# Interface edits in a minibinder against NADPH-dependent 7-cyano-7-deazaguanine reductase

The target is NADPH-dependent 7-cyano-7-deazaguanine reductase.

Target sequence: MSEIQVEEAHGSRMIREARLEAFDNRTPGRDYTIQFTIPEFTCLCPRSGFPDFAIIHIRYVPGPRCVELKSLKLYINGFRDRPVFHEDAVNTILEDLVSLLAPRYCEVVGDFNVRGNIKTVVRAQHREPGWGGDADPWWSDGGDQPAGAPPGDG

Starting binder sequence: MDLAEQVLDFIESQGLRDDENLRLRLVMHVRKFKNGNAMVFVVLRVYDKETDERIMHPKQWEQELTKDEVKAAIEAFGGGVEYFEFPEYDGLQQ

Structure prediction before any mutation:
């Protein structure tokens, strides 16, 4: 017969609605780096309600799990109607990825479009306590390294 | 200056329309006010057709437009603009 449905806490429902999904890392004995570029990130300014646009860069060294790409796309698209400061957008993405993936290393860079003569770049990172390895450096995706990276060969 | 003119003039001045190796993506984002006007953001993204690599950092324009001006901008872009409309946002109350 029907099962009892318990309404989840607001935070749990939001996580489920975000629909990030993971799959098992089949190569847990090797440290390797996965890099994503999300060139069309959109969120809303909490003060004005107008959209903010950015390129989001992500790199991580997986622990037990890797993020499923279609779910990441849907999760990212969920920011389009969400009021969030630039700093909070970047940190929320990092925290949600870390919570889901338990990565050895994860870094998120928000490269926001110039508005009003100001260029904003937000960088946040997480390292598993006790992991002594290194992620591979950012590599080019045609638009040079993320902002704030050392200059490349010039 | 007219928003569509600003965007199209930029595209022409940079030779972007005539370069067969480029894929342009132009998106018009509209945030309506209760009075019928809207804040409109136009974002231009440019990619290499073969590699799909980003050629330039996205460029945006923003301007408050009347309903008629929004319609005119869409027409000026022809079939070359994607249109996206946000719900009204009540969090702007003073």
């Amino acid at each position: 017969m029907s099962e009892i449905q318990v309404e989840e806490a607001h935070g749990s429902r939001m996580i489920r609605e975000a629909r990030l999904e993971a799959f098992d890392n089949r190569t847990p004995g090797r440290d390797y780096t996965i890099q994503f570029t999300i060139p069309e990130f959109t969120c809303l300014c909490p003060r004005s309600g107008f959209p903010d646009f950015a390129i989001i860069h992500i790199r991580y060294v997986p622990g037990p799990r890797c993020v499923e790409l279609k779910s990441l796309k849907l999760y990212i698209n969920g920011f389009r109607d969400r009021p969030v400061f630039h700093e909070d957008a970047v940190n929320t993405i990092l925290e949600d990825l870390v919570s889901l993936l338990a990565p050895r290393y994860c870094e998120v860079v928000g490269d926001f479009n110039v508005r009003g003569n100001i260029k904003t770049v937000v960088r946040a990172q997480h390292r598993e306590p006790g992991w002594g390895g290194d992620a591979d450096p950012w590599w080019s995706d045609g638009g040079d390294q993320p902002a704030g990276a050392p200059p490349g060969d010039g | 200056m007219d928003l569509a003119e600003q965007v199209l003039d930029f595209i022409e001045s940079q030779g972007l329309r005539d370069d067969e190796n480029l894929r342009l993506r132009l998106v018009m984002h509209v945030r309506k006010f209760k009075n019928g006007n809207a804040m409109v953001f136009v974002v231009l993204r440019v990619y290499d057709k073969e590699t799909d690599e980003r050629i330039m950092h996205p460029k945006q324009w923003e301007q408050e437009l009347t309903k008629d001006e929004v319609k005119a901008a869409i027409e000026a872009f022809g079939g070359g603009v994607e249109y996206f409309e946000f719900p009204e946002y009540d969090g702007l109350q003073q």

Every structure and binding outcome described here is a computational prediction, not a measurement.

## The binder's strands

By the model's reckoning, the Tyr47→Ala, Gln60→Ser, Phe84→Trp mutant is a weaker binder than the starting design, which remains the parent sequence. In the parent, binder Tyr47 hydrogen-bonds to target Glu40, Gln60 lies against target Phe53 and hydrogen-bonds to Asn113, and Phe84 rests on target Arg80. The mutant cannot be placed reliably. Shortening the hydrogen-bonding side chains may be costly, but the edits cannot be separated.

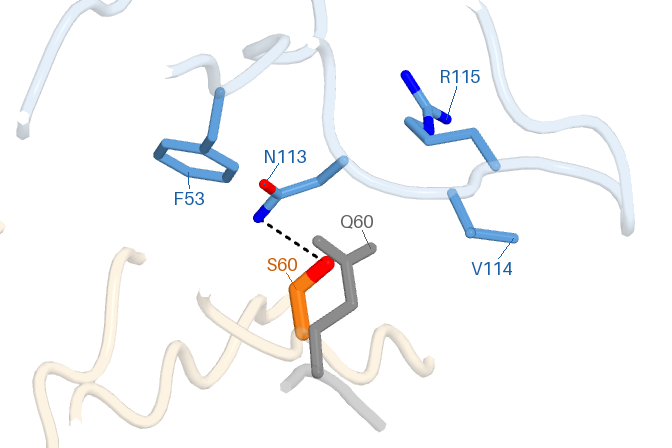
Binder Gln60→Ser near target Phe53, Asn113 and Arg115, with the old side chain gray, the new one orange and target residues blue. Each close-up shows one of several predicted models, with close polar atoms joined by dashes; a bond that most other predictions lack is treated as absent in the text.

For Arg25→Lys, Arg31→Thr and Phe41→Val, the prediction in a word is worse. In the parent sequence, binder Arg25 forms a salt bridge with target Glu40, Arg31 hydrogen-bonds to the backbone of target Gly49, and Phe41 covers target Phe50, Pro51 and Phe53. No dependable complex emerges for the mutant, although valine is plausibly too small for that hydrophobic patch.

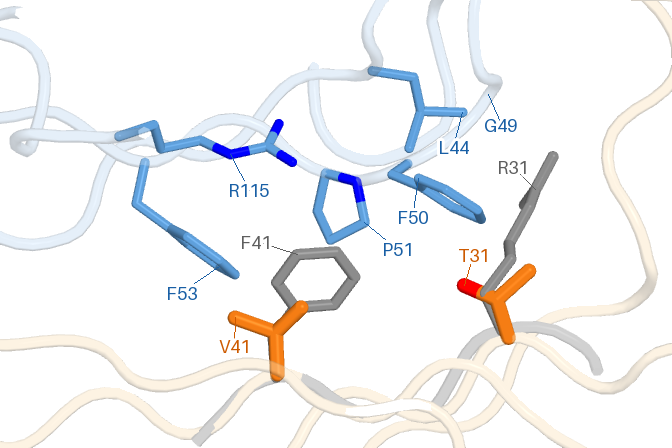
Phe41→Val and Arg31→Thr, laid onto the parent's pose beside target Gly49, Phe50, Pro51 and Phe53.

With Glu62→His installed, the binder is expected to be inferior to the parent sequence. Binder Glu62, on the third strand, forms a salt bridge with target Arg115. A mostly neutral histidine would probably forfeit that attraction, though the mutant's position on the target is uncertain.

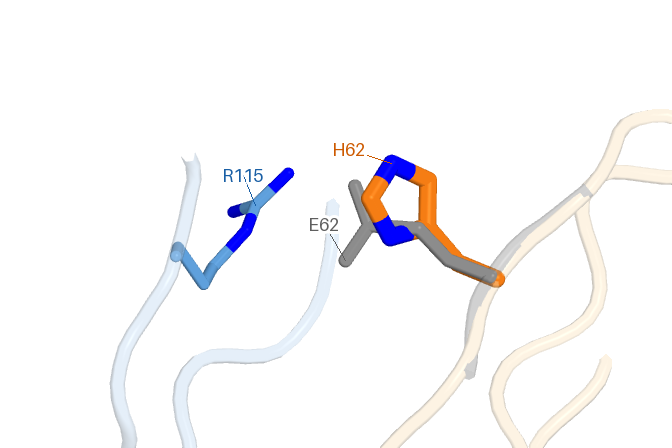
Glu62→His, laid onto the parent's pose beside target Arg115.

The model says Arg45→Lys with Gln60→Met greatly weakens the interface. Binder Arg45 originally lies against target Glu40, and the Gln60 amide makes a hydrogen bond to target Asn113 that methionine is poorly equipped to replace. Without a trustworthy structure of the mutant or a separate test, neither edit can be singled out.

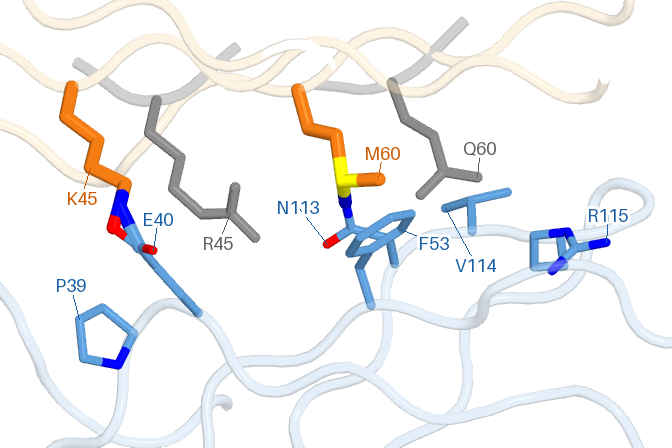
Gln60→Met and Arg45→Lys near target Pro39, Glu40, Phe53 and Asn113.

By the model's reckoning, the Arg45→Tyr mutant is a far stronger binder, and it becomes the parent sequence. Both side chains at this second-strand position lie against target Glu40, while binder Leu92 gains a contact with target Gly49 elsewhere. Arginine shows no salt bridge here, so a rigid ring may serve a packing role better than a flexible, charged chain.

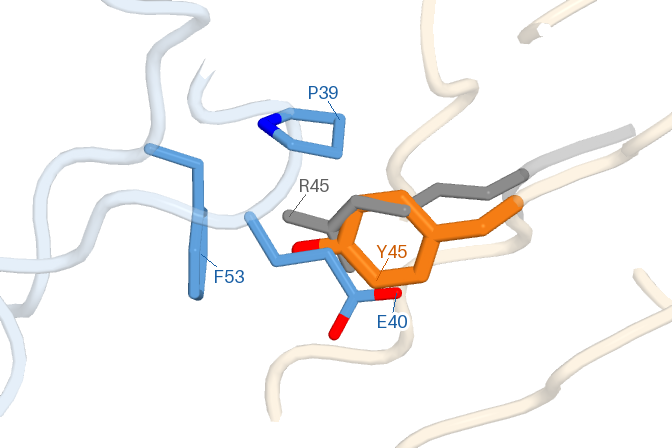
Arg45→Tyr beside target Pro39, Glu40 and Phe53.

## The loops and the second strand

The predicted verdict on Phe41→Ile, His57→Tyr and Leu92→His is much worse. In the parent sequence, binder Phe41 covers the target's hydrophobic patch, His57 touches target Ile55 and hydrogen-bonds to Asp111, and Leu92 meets target Ser48 and Gly49. The edits thus reach separate parts of the interface, and the mutant has no reliable placement to show which matters most.

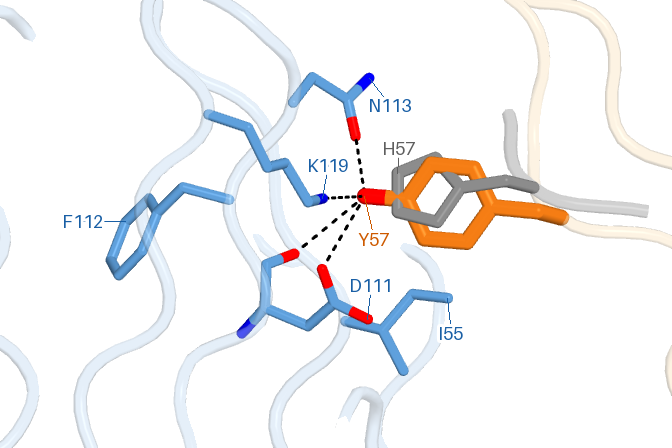
His57→Tyr among target Ile55, Asp111, Asn113 and Lys119.

With the loop edits Arg54→Leu and Ile55→Val installed, the binder is predicted to be superior, and both are carried forward. Binder Arg54 touches target Ile55 and forms a salt bridge with Asp144; leucine gives up that bridge and lies against target Pro39 and Ile55. Binder Glu53 also loses contact with target Gly142. Binder residue 55 makes no steady contact in either form, so the nonpolar fit of Leu54 is the likelier explanation, though it is not tested alone.

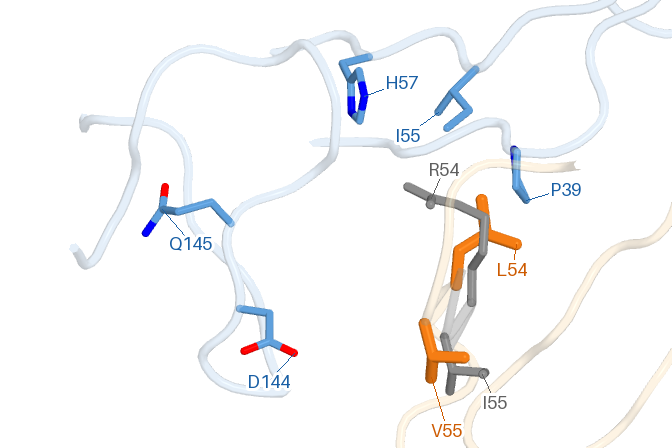
Binder Arg54→Leu and Ile55→Val near target Pro39, Ile55 and Asp144.

## The first and fourth strands

The model says Phe84→Leu severely weakens the interface, and the parent sequence stands. Binder Phe84, on the fourth strand, rests on target Arg80, and the mutant yields no credible complex. Aromatic rings often pair well with arginine, so the ring may be needed in this particular sequence background.

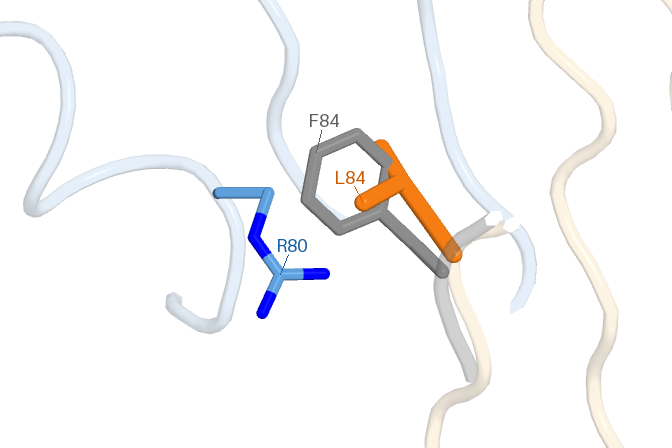
Phe84→Leu, laid onto the parent's pose beside target Arg80.

As modelled, the Arg31→Val, Ile74→Leu, Phe84→Leu mutant is a stronger binder, and it becomes the parent sequence. On the first strand, binder Val31 keeps arginine's contact with target Phe50 using a compact, nonpolar side chain. Leu84 reaches target Ile4 as well as Arg80, whereas residue 74, in the binder's second helix, has no steady contact before or after. Because Phe84→Leu fares badly alone, its effect appears to depend on one or both accompanying edits.

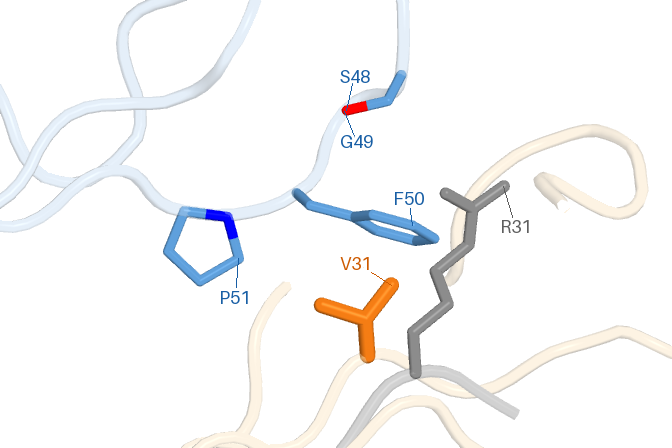
Arg31→Val beside target Ser48, Gly49, Phe50 and Pro51.

Summed up briefly, the prediction for His29→Trp with Val55→Leu is far worse. Binder His29, on the first strand, touches target Phe53 and hydrogen-bonds to Arg80. Tryptophan touches both and adds target Thr42, but the hydrogen bond disappears, and binder Leu84 and Phe86 lose their contacts with Arg80. Binder residue 55 only grazes target Ala147 either way, suggesting, without proving, that the bulky indole disturbs the arrangement around Arg80.

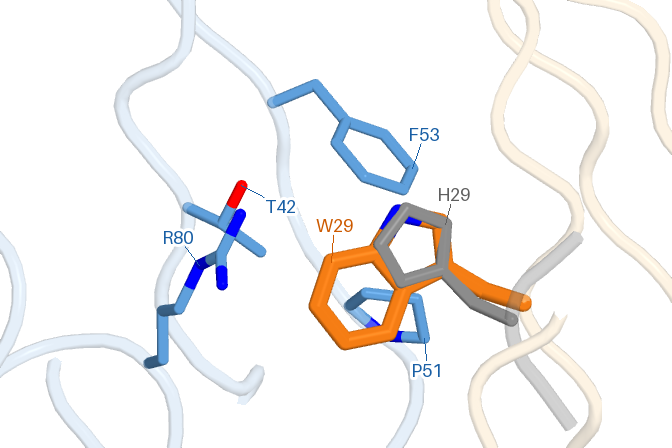
His29→Trp among target Thr42, Pro51, Phe53 and Arg80.

## The binder's His57 loop and the strands

With His57→Lys and Leu84→Val installed, the binder is computed to be inferior. Binder His57 fits against target Ile55 and Asn113 and hydrogen-bonds to Asp111 and Lys119, whereas lysine offers only a salt bridge to Asp111. The shorter Val84 loses target Ile4 and scarcely reaches Arg80. Either loss could outweigh the new charge pair and an added contact between binder Phe86 and target Thr42.

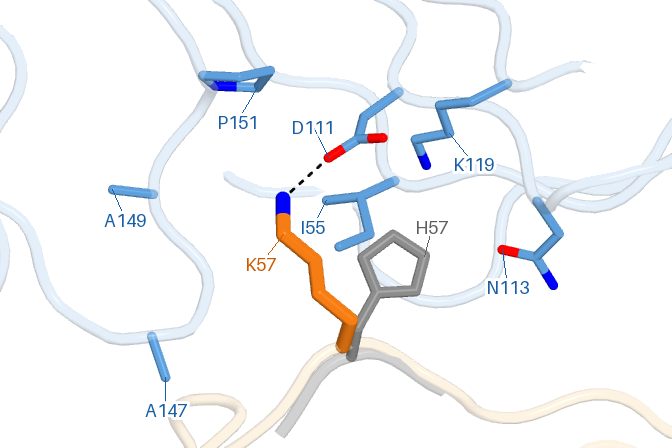
His57→Lys near target Ile55, Asp111, Asn113 and Lys119.

According to the model, Tyr45→Arg, Met56→Ile and Glu85→Asp together weaken the interface. Binder Arg45 keeps the contact with target Glu40 and adds a hydrogen bond to the Pro39 backbone. Residue 56 still only brushes target Ala147, and the backbone of Asp85 hydrogen-bonds to target Arg80, which Glu85 hardly touches. These gains, and others elsewhere, do not explain the result, although it agrees with the earlier preference for Tyr45.

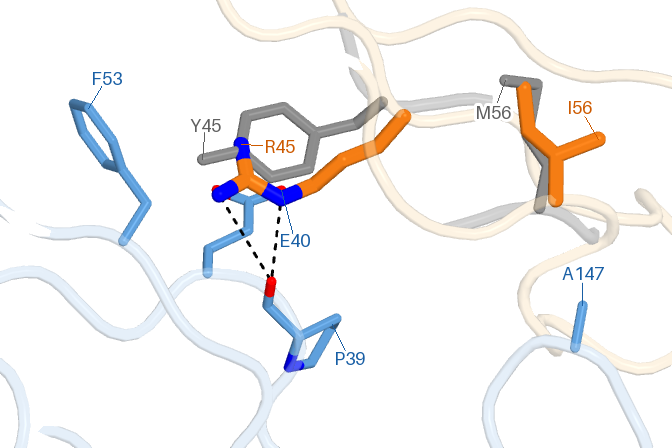
Tyr45→Arg and Met56→Ile near target Pro39, Glu40, Phe53 and Ala147.

By the model's reckoning, the Phe41→Glu, Pro58→Ala, Leu84→Met mutant is a far weaker binder than the parent sequence. In the parent, binder Phe41 covers target Phe50, Pro51 and Phe53, Pro58 rests on target Ile55, and Leu84 meets target Ile4 and Arg80. The mutant's binding mode is unresolved. Burying a carboxylate against nonpolar rings is a likely penalty, but the other edits may contribute.

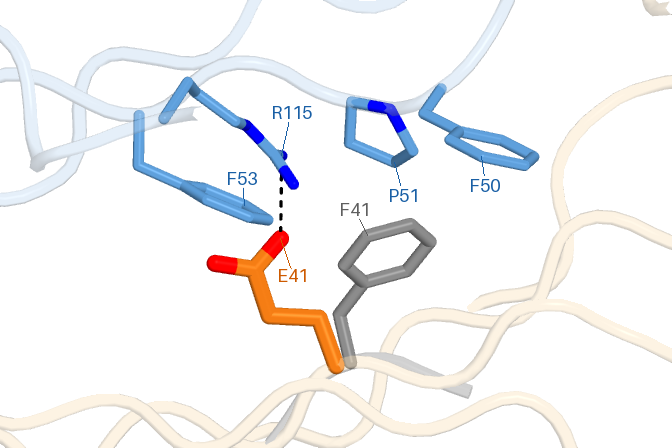
Phe41→Glu beside target Phe50, Pro51, Phe53 and Arg115.

## Around target Arg80 and Phe53

For the reversion Leu84→Phe, the one-word prediction is worse. Phenylalanine keeps the contact with target Arg80 but loses Ile4, while binder Tyr89 gains a contact with target Phe50. This mutant isolates position 84: with Val31 and Leu74 present, leucine is preferred, reversing the earlier order. Access to Ile4 in this background may be the reason.

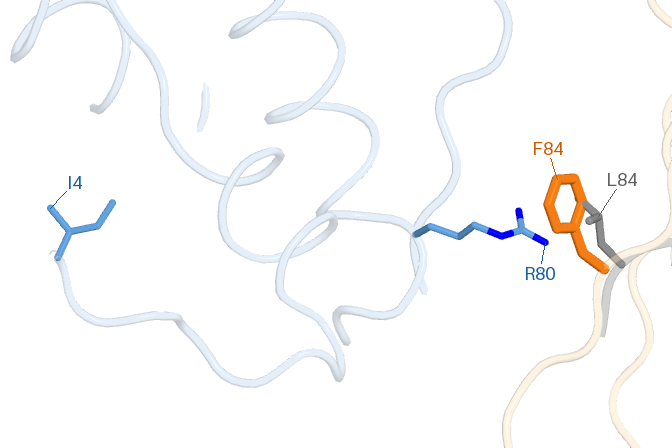
Leu84→Phe beside target Ile4 and Arg80.

With Val31→Ile, Phe41→His and Tyr89→Arg installed, the binder is expected to be greatly inferior. Binder Ile31 adds target Pro51 to its Phe50 contact, but His41 loses Phe50 while keeping Pro51 and Phe53. Loop residue Tyr89 lies along target Ser48 and Gly49, whereas arginine only skims Leu44 and Gly49. Poorer coverage of this surface probably outweighs the gains, which include a hydrogen bond from binder His57 to target Asn113.

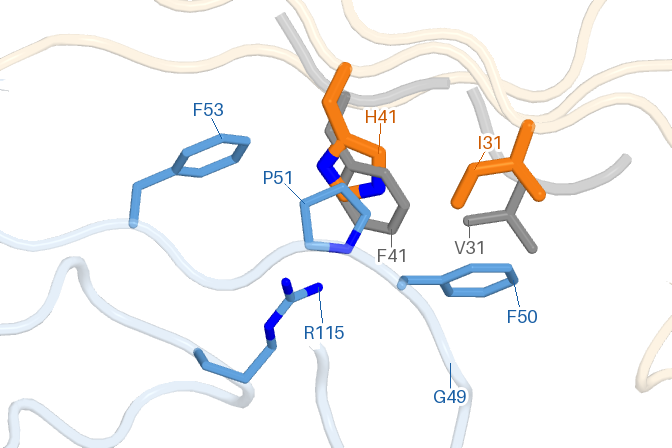
Phe41→His and Val31→Ile near target Gly49, Phe50, Pro51 and Phe53.

The model says His29→Gln weakens the interface. Like histidine, glutamine touches target Phe53 and hydrogen-bonds to Arg80, and the mutant gains contacts elsewhere with target Asp141 and Thr42. The contacts therefore leave the outcome unexplained. Histidine may offer a shape that neither flexible glutamine nor bulky tryptophan matches.

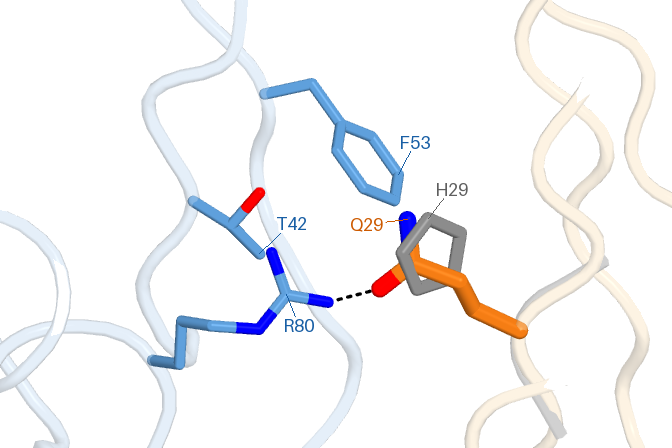
His29→Gln among target Thr42, Phe53 and Arg80.

## The whole interface

The best design carries Arg31→Val, Arg45→Tyr, Arg54→Leu, Ile55→Val, Ile74→Leu and Phe84→Leu, and is predicted to bind far better than the starting design.

Final binder sequence: MDLAEQVLDFIESQGLRDDENLRLRLVMHVVKFKNGNAMVFVVLYVYDKETDELVMHPKQWEQELTKDEVKAALEAFGGGVEYLEFPEYDGLQQ

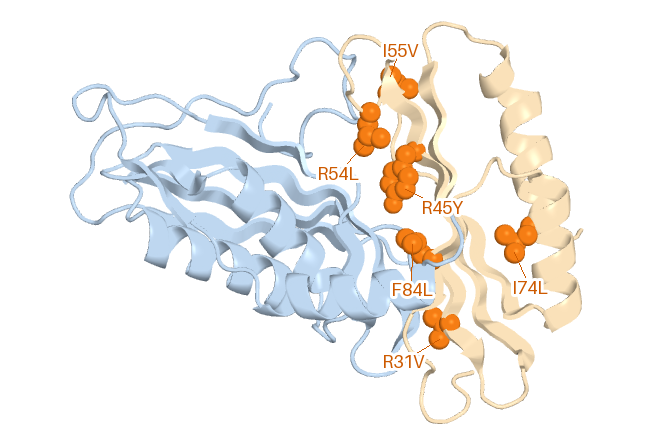
The final complex, with the target pale blue, the binder pale orange and side chains that differ from the start as orange spheres.

The predictions favor a nonpolar binder face over target Phe50, Pro51 and Phe53, centered on binder Phe41 and supported by Val31, Phe33, Met39, Val43 and Phe86, with Tyr89 along target Ser48 and Gly49. Every mutant replacing Phe41 fares worse, although each carries other edits. Beside target Glu40, tyrosine at binder position 45 gives the clearest single improvement. Leucine appears to suit position 54, against target Pro39 and Ile55, and is favored over phenylalanine at position 84 only in the background containing Val31 and Leu74.

Around this face, the favored design keeps specific polar partners: binder Arg25 and Tyr47 for target Glu40, His29 for target Arg80, His57 for target Asp111 and Lys119, and Gln60 for target Asn113. Binder Glu62 is preferred to histidine, although its initial salt bridge is not among the final contacts. The predictions argue against small or polar residues at position 41, against replacing His29 or His57, and against trading close packing for a long, charged side chain merely because it adds a salt bridge or hydrogen bond.